Client: The target is YqfC, a sporulation protein from Bacillota. What is the site like?

Consultant: The modelled site spans strands and loops, mixing lysines and arginines with hydrophobic patches.

Client: Here is the target sequence: MGKGRMILQRLADGADLSAEPLPGQPIVEIAGDRRVLIENHFGVKEYSREKIGVKVKYGLVCVCGCNLELIRMTKEQLIISGRIDAVTLIRRG

And here is the starting antibody Fv: VH: QVQLQESGAGLVKPSETLSLTCGVAGGSIDISFLSWIRQPPGKGLEWIGEIFLKEYTKYNPSLKSRVTISVDTSKSQFSLKLSSVTAADTAVYYCARDDWDEDSIIEFAYWGQGTLVTVSS VL: DIQMTQSPSILSASVGDRVTITCRASQSVGNFLAWYQQKPGKAPTLVIYDASRLASGVPSRFSGTESGTEFTLTISSLQPDDFATYYCQQYMWPLPTFGQGTKLEIK

Modelled complex:
């Protein structure tokens, strides 16, 4: 690692440039058009083959598509599989 | 600091509509999940439904055809209407809302005091 | 529907006792389980959320644990104020459901 990379890393550590997501906020990862991974979820508010609504700190993450199903459900993580047509973030007021 | 208070008629005739309002003080209602829960005398708790952002409603399937929940943000109130009531709908009715801390959500964090609604001729 | 089954239905105990109330979910709910305390004529109040986290203002003698689909509420040294009915409630799945309640009464 060169001196420039070390200096930049030290600046990022001391500044809010690399600030982690706010505590409790979700991480939503869309893998191609076939999977959505959601971390820091707070349960499922709607569950159908066309729409899955997931409660998150800021409100809801709605995944719309076809043949949707939860293929993994743990307290840390949800994985939704199927054809993903839209992911909508619905924020508290 | 957040306070919820149910109001409405305590006596409803069979086949009529039960109508309740929940006033919310000490916080905005347009940022929370707002719920109605009931408890028949001497029995357990039954979730009726919820509303989020005026339009995202979910209702208990056993009541869905008879339930409407709505919000009036200008009055800091939300309401329950339950149509075609029978004696089985006699219960204490509670309103509730969620809350959150730094890294979690608290589902039914605040409850109103509850109001008894009796369905009787 | 997720069924929440509490045991026992009635628990008689004395001040100072350690008591445990159990709640079993009919399928996995993760850690999305709350415990409520309800005194006669009063609304429920939150005791535990996320299976094991104390709600604000709840005494440290209350604790919650989980193992698979089984959840416990423990009061380590029962106080007079703790005699009440306790309900568990799951919030993982769209229809929030409550256990039938456990009445904790003085022996």
């Amino acid at each position: 690692m060169g001196k420039g990379r070390m200096i930049l890393q030290r600046l990022a550590d001391g500044a809010d440039l690399s600030a982690e997501p706010l505590p409790g906020q979700p991480i939503v990862e869309i893998a191609g058009d076939r999977r959505v991974l959601i971390e820091n979820h707070f349960g499922v508010k709607e569950y159908s083959r066309e729409k899955i609504g997931v409660k998150v700190k800021y409100g809801l993450v709605c995944v719309c598509g076809c043949n949707l199903e939860l293929i993994r459900m743990t307290k840390e993580q949800l994985i939704i599989s199927g054809r993903i047509d839209a992911v909508t973030l619905i924020r508290r007021g | 600091q957040v306070q919820l208070q149910e109001s409405g008629a305590g006596l409803v005739k069979p086949s009529e509509t039960l109508s309740l309002t929940c006033g919310v003080a000490g916080g905005s209602i347009d940022i929370s999940f707002l719920s109605w829960i009931r408890q028949p005398p001497g029995k357990g708790l039954e979730w009726i439904g919820e509303i989020f952002l005026k339009e995202y409603t979910k209702y208990n399937p056993s009541l869905k055809s008879r339930v409407t929940i709505s919000v009036d943000t200008s009055k800091s109130q939300f309401s329950l209407k339950l149509s075609s009531v029978t004696a089985a709908d006699t219960a204490v009715y509670y309103c509730a809302r969620d809350d959150w801390d730094e890294d979690s959500i608290i589902e039914f964090a605040y409850w109103g005091q509850g109001t008894l609604v009796t369905v009787s001729s | 529907d997720i069924q929440m089954t509490q045991s026992p239905s009635i628990l008689s105990a004395s001040v100072g006792d350690r008591v445990t109330i159990t709640c079993r979910a009919s399928q996995s709910v993760g850690n999305f389980l709350a415990w409520y305390q309800q005194k006669p004529g009063k609304a429920p109040t939150l005791v535990i959320y996320d299976a094991s986290r104390l709600a604000s203002g709840v005494p440290s003698r209350f604790s919650g644990t989980e193992s698979g689909t089984e959840f416990t509420l423990t009061i380590s040294s029962l106080q007079p104020d703790d005699f009440a009915t306790y309900y568990c409630q799951q919030y993982m799945w769209p229809l929030p459901t409550f256990g039938q309640g456990t009445k904790l009464e003085i022996k």

Consultant: All structures and outcomes here come from computation, with no assay behind them. Antibody residues carry H: for heavy or L: for light, numbered sequentially along each chain; target residues have no prefix.

Client: What happens with D to F at position H:30, W to Y at H:100 and F to Y at L:32?

Consultant: Predicted binding is greatly reduced. Originally, H:D30 grazes G93, H:W100 rests against R92, and L:F32 meets H41 and F42. The variant cannot be placed reliably, and no single mutation can be blamed.

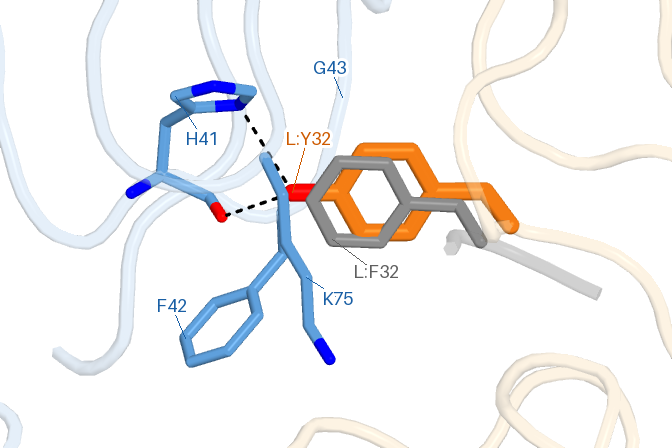
F to Y at L:32 near H41 and F42, with the old side chain gray, the new orange and target residues blue. These views use one predicted model apiece and draw its polar contacts as dashes; the description keeps to bonds found in a majority of the models.

Client: And P to R at position L:94?

Consultant: The calculation strongly disfavors it. This CDR-L3 proline lies against V44, K45, E46 and Y47. Arginine may be repelled by K45, though there is no dependable pose to check.

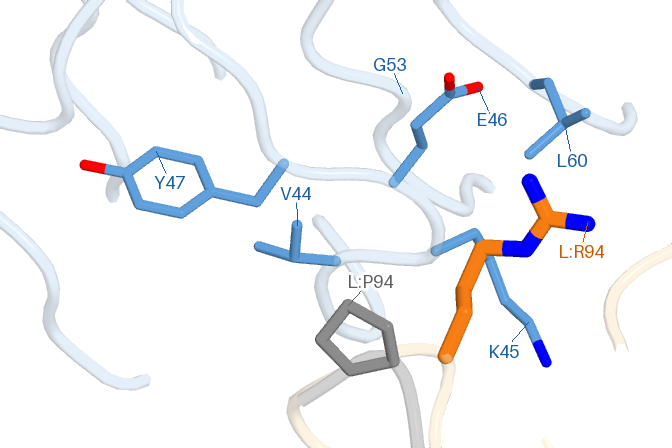
P to R at L:94, overlaid on the earlier pose beside V44 through Y47.

Client: What about E to F at position H:102?

Consultant: Predicted binding falls sharply. The CDR-H3 glutamate has a backbone hydrogen bond with K57, while the variant's placement is uncertain. A bulky, uncharged ring may suit that lysine's surroundings poorly.

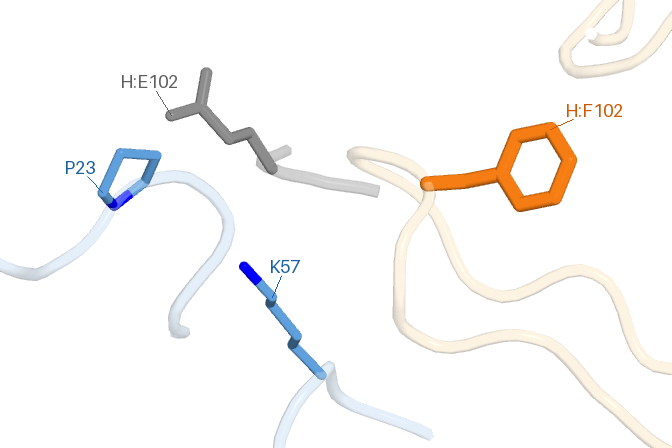
E to F at H:102, overlaid on the earlier pose near P23 and K57.

Client: Suppose we combine F to Q at position H:33, F to T at H:52 and E to Q at H:102?

Consultant: That is heavily disfavored. Both phenylalanines contact L60 and R92, with H:F33 also reaching K45 and K55. No trustworthy pose emerges; losing aromatic surface, the charge near K57, or both could be responsible.

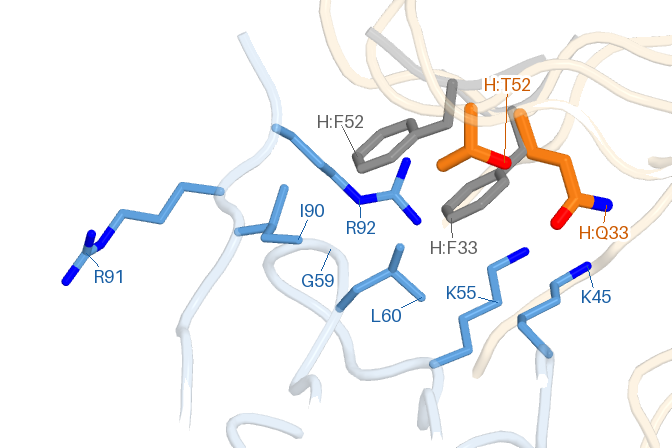
F to Q at H:33 and F to T at H:52, overlaid on the earlier pose around L60 and R92.

Client: How about S to E at position H:32, F to L at H:33 and Y to I at L:91?

Consultant: Predicted binding is again much reduced. H:S32 only brushes R92, and L:Y91 skims F42 and G43. The well-packed H:F33 ring is thus a plausible loss, but three mutations and an unreliable pose leave that unsettled.

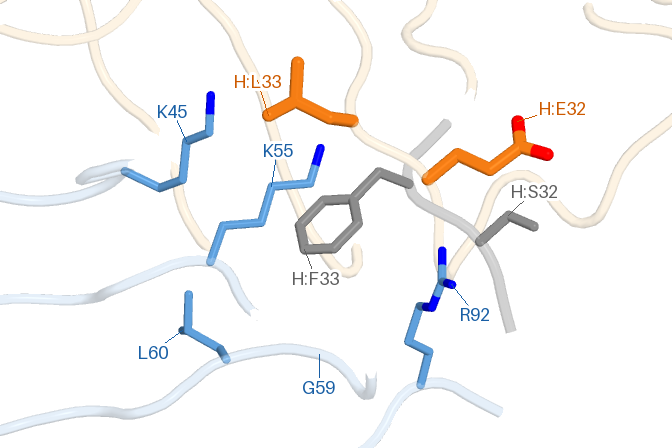
F to L at H:33 and S to E at H:32 near K45, K55, L60 and R92.

Client: What does I to D at position H:31 do?

Consultant: Predicted binding is improved, and this becomes the baseline. The CDR-H1 residue gives up packing against R92 and G93 but keeps its backbone hydrogen bond to R92, while H:E102 gains contact with P23. An acid probably suits the arginine's neighborhood, although no salt bridge appears.

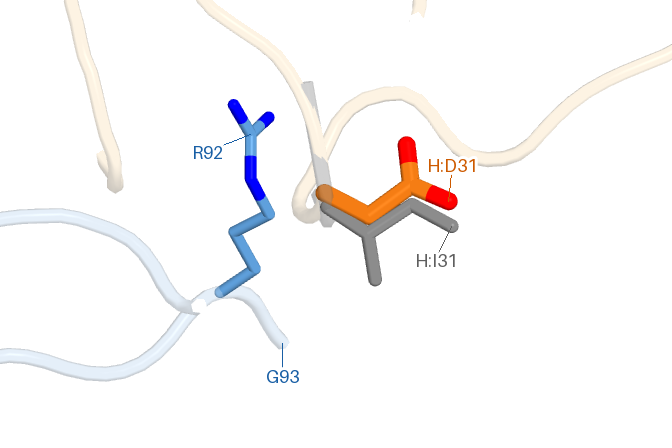
I to D at H:31 beside R92 and G93.

Client: And M to Q at position L:92?

Consultant: It is strongly disfavored by the calculation. Both residues touch M73 and form a backbone-to-backbone hydrogen bond with V44; elsewhere, H:E102 loses P23. These contacts hardly explain so large a drop, though a polar amide may be a poorer partner for M73.

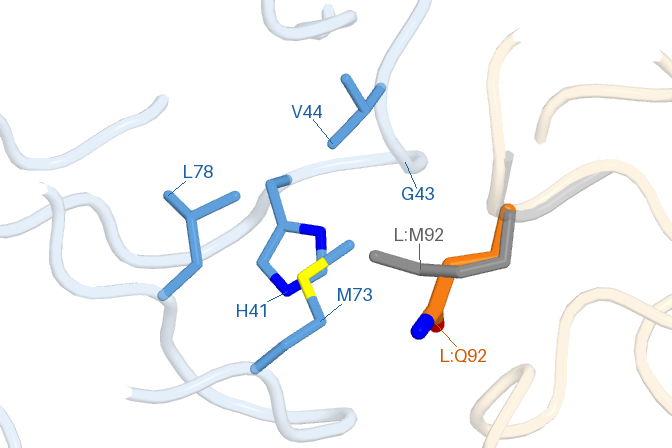
M to Q at L:92 near V44 and M73.

Client: What of D to N at position H:98 with S to G at H:104?

Consultant: Predicted binding is greatly reduced. H:D98 forms salt bridges with K55 and R92, whereas asparagine holds no stable contact, and glycine retains little of the serine's contact with F42. CDR-H1 also loses hydrogen bonds to R92 and G93 and packing against K55. The missing charge is a likely cause, but it is not isolated.

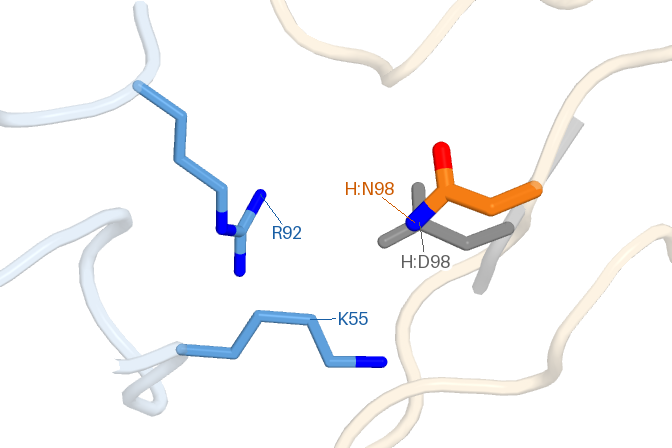
D to N at H:98 with K55 and R92.

Client: How does E to D at position H:50 fare?

Consultant: Predicted binding is essentially unchanged, so the baseline keeps glutamate. The shorter acid loses packing against K45 but preserves the salt bridge, as other contacts come and go. Charge seems to matter more here than length.

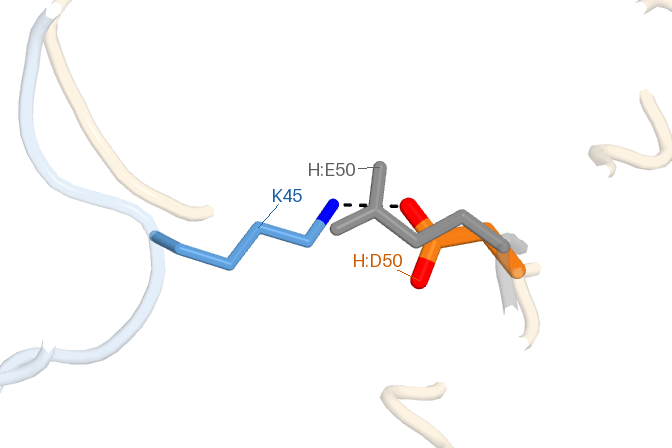
E to D at H:50 beside K45.

Client: And S to I at position H:32 with F to R at H:52?

Consultant: The pair is heavily disfavored. H:32 still just grazes R92, but arginine at H:52 loses the ring's contacts with G59, L60 and R92. A positive charge plausibly fits badly near R92. A new salt bridge from L:E66 to K75 does not compensate.

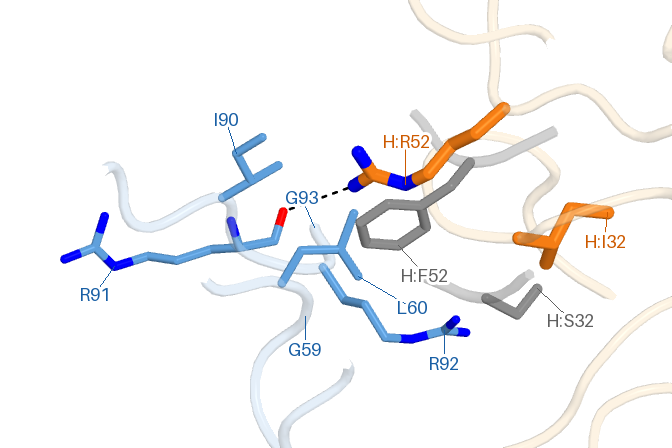
F to R at H:52 and S to I at H:32 near G59, L60 and R92.

Client: What about D to N at position H:30 with F to L at L:32?

Consultant: The calculation favors this step, and both mutations enter the baseline. H:N30 keeps the backbone hydrogen bond with G93. Leucine touches only F42, where phenylalanine also reaches H41 and G43. The contacts do not explain the gain, and neither mutation can take sole credit.

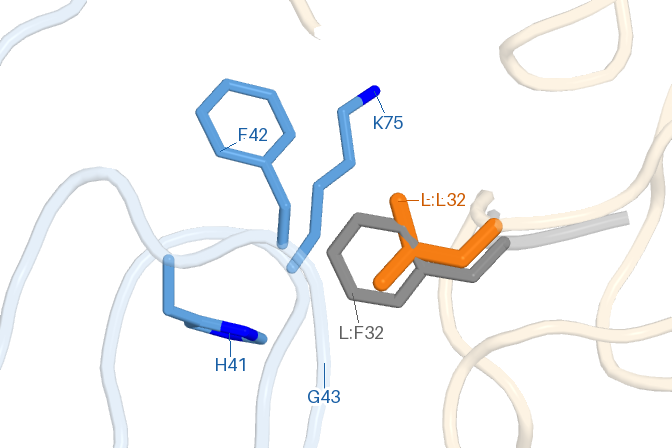
F to L at L:32 near H41, F42 and G43.

Client: Now take S to F at position H:32, K to F at H:58 and L to F at L:32.

Consultant: Predicted binding stays about level, and the baseline stands. H:F58 settles against K45, E46 and L60, where lysine makes only glancing contact. L:F32 spreads across H41, F42, G43 and K75, while H:32 remains marginal. Losses, including the salt bridge from H:D98 to R92, may offset the added packing.

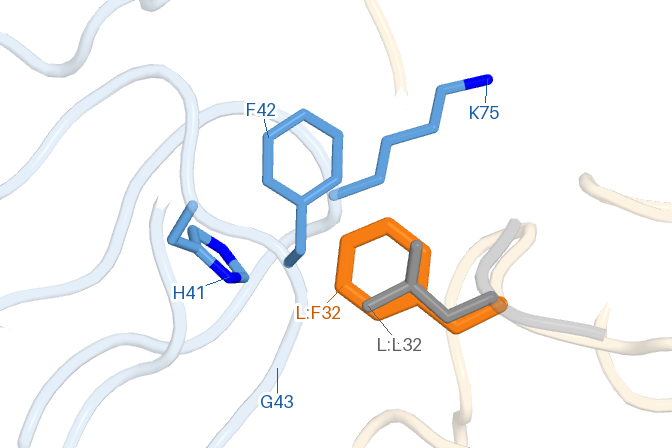
L to F at L:32 with H41, F42, G43 and K75.

Client: And N to E at position L:31?

Consultant: The calculation shows no real preference, so asparagine stays. Glutamate adds a salt bridge to the existing K75 contact, while L:W93 loses M73. An extra charge pair need not bring a net gain, perhaps because both partners must shed water.

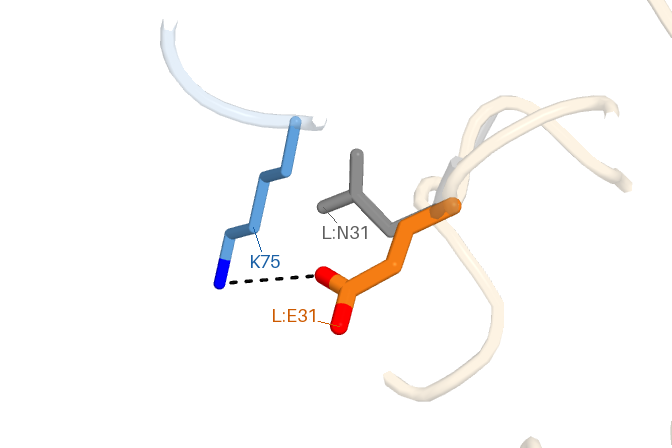
N to E at L:31 beside K75.

Client: What about S to F at position H:32, K to A at H:54 and K to F at H:58?

Consultant: Predicted binding is improved, and all three are carried forward. H:F58 again turns a glancing contact into packing against K45, E46 and L60. H:F52 gains I90, and H:F33 trades K45 for G59. H:32 still only brushes R92, and neither residue at H:54 holds a lasting contact.

Removing two lysines may ease repulsion from this basic site. Since both new phenylalanines also occur in the earlier neutral combination, the difference points to alanine at H:54, keeping leucine at L:32, or both.

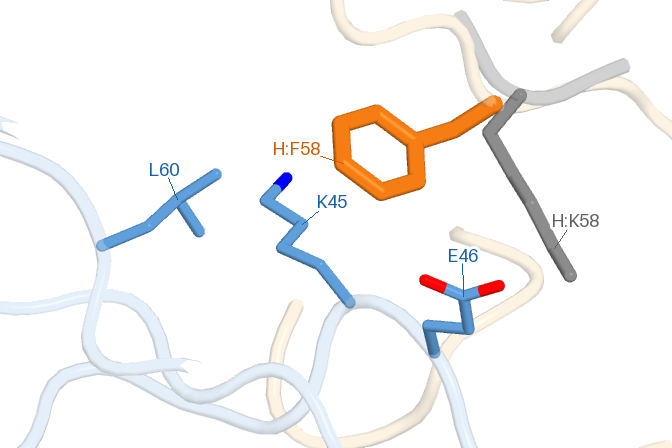
K to F at H:58 near K45, E46 and L60.

Client: How does P to Y at position L:94 come out?

Consultant: Predicted binding is roughly unchanged, and proline stays. Proline contacts V44, K45 and E46; tyrosine lies against K45 and Y47 and makes a backbone hydrogen bond with V44. A large residue can fit, so arginine's earlier penalty may reflect charge, although the baseline differs.

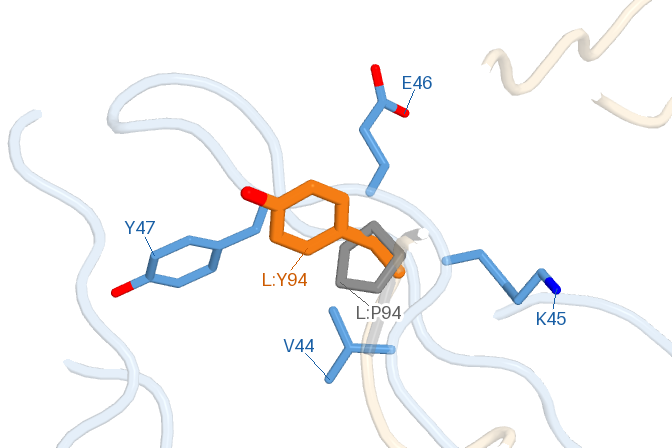
P to Y at L:94 beside V44 through Y47.

Client: And G to Q at position L:30?

Consultant: It is about neutral in the calculation and is not kept. Glycine scarcely reaches K75, whereas glutamine contacts M73, T74 and K75 and hydrogen-bonds to the backbones of M73 and K75. Immobilizing a flexible side chain may cost what those contacts earn.

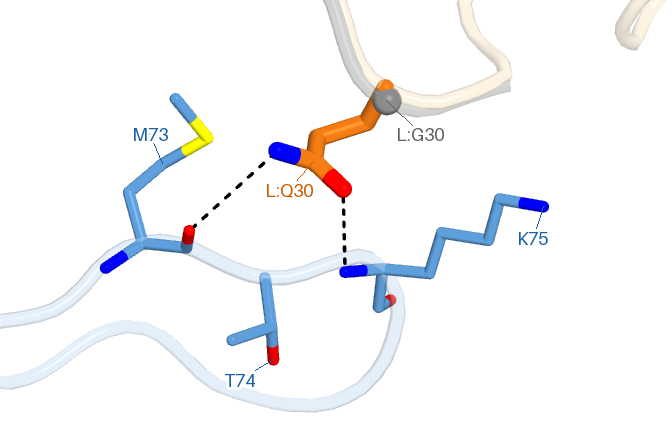
G to Q at L:30 with M73, T74 and K75.

Client: Which design is best overall?

Consultant: The baseline carrying H:N30, H:D31, H:F32, H:A54, H:F58 and L:L32, which has a confidently modelled interface and greatly improved predicted binding over the start. Its sequence is: VH: QVQLQESGAGLVKPSETLSLTCGVAGGSINDFFLSWIRQPPGKGLEWIGEIFLAEYTFYNPSLKSRVTISVDTSKSQFSLKLSSVTAADTAVYYCARDDWDEDSIIEFAYWGQGTLVTVSS VL: DIQMTQSPSILSASVGDRVTITCRASQSVGNLLAWYQQKPGKAPTLVIYDASRLASGVPSRFSGTESGTEFTLTISSLQPDDFATYYCQQYMWPLPTFGQGTKLEIK

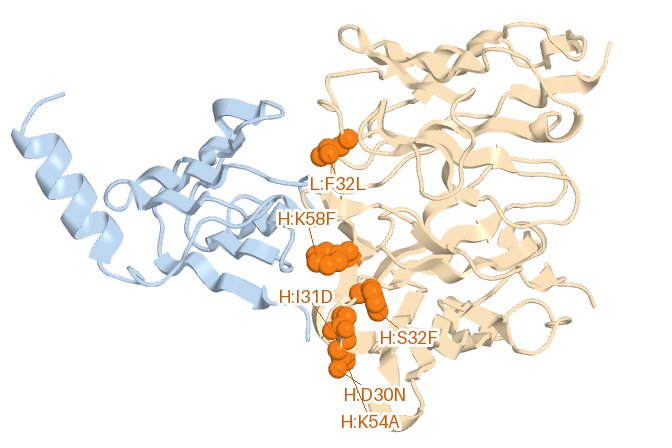
The whole final complex, with the target pale blue, the binder pale orange and side chains differing from the start as orange spheres.

Client: So what does this target want from a binder?

Consultant: The predictions favor acids facing its basic residues: H:D98 at K55 and R92, H:E107 at K45 and K55, either acid at H:50 for K45, H:D31 near R92 and H:E102 near K57. They favor designs with aromatic rings at H:33, H:52 and H:58 around L60, and H:W100 against K57 and R92, though that evidence comes from combined mutations. The light chain supplies nonpolar contacts: L:L32 on F42, L:M92 and L:W93 on M73, and proline or tyrosine at L:94.

They argue against arginine at L:94, phenylalanine at H:102 and glutamine at L:92, and less directly against neutralizing H:D98 or replacing the rings at H:33 and H:52. Extra polar contacts around K75 bring no clear predicted benefit.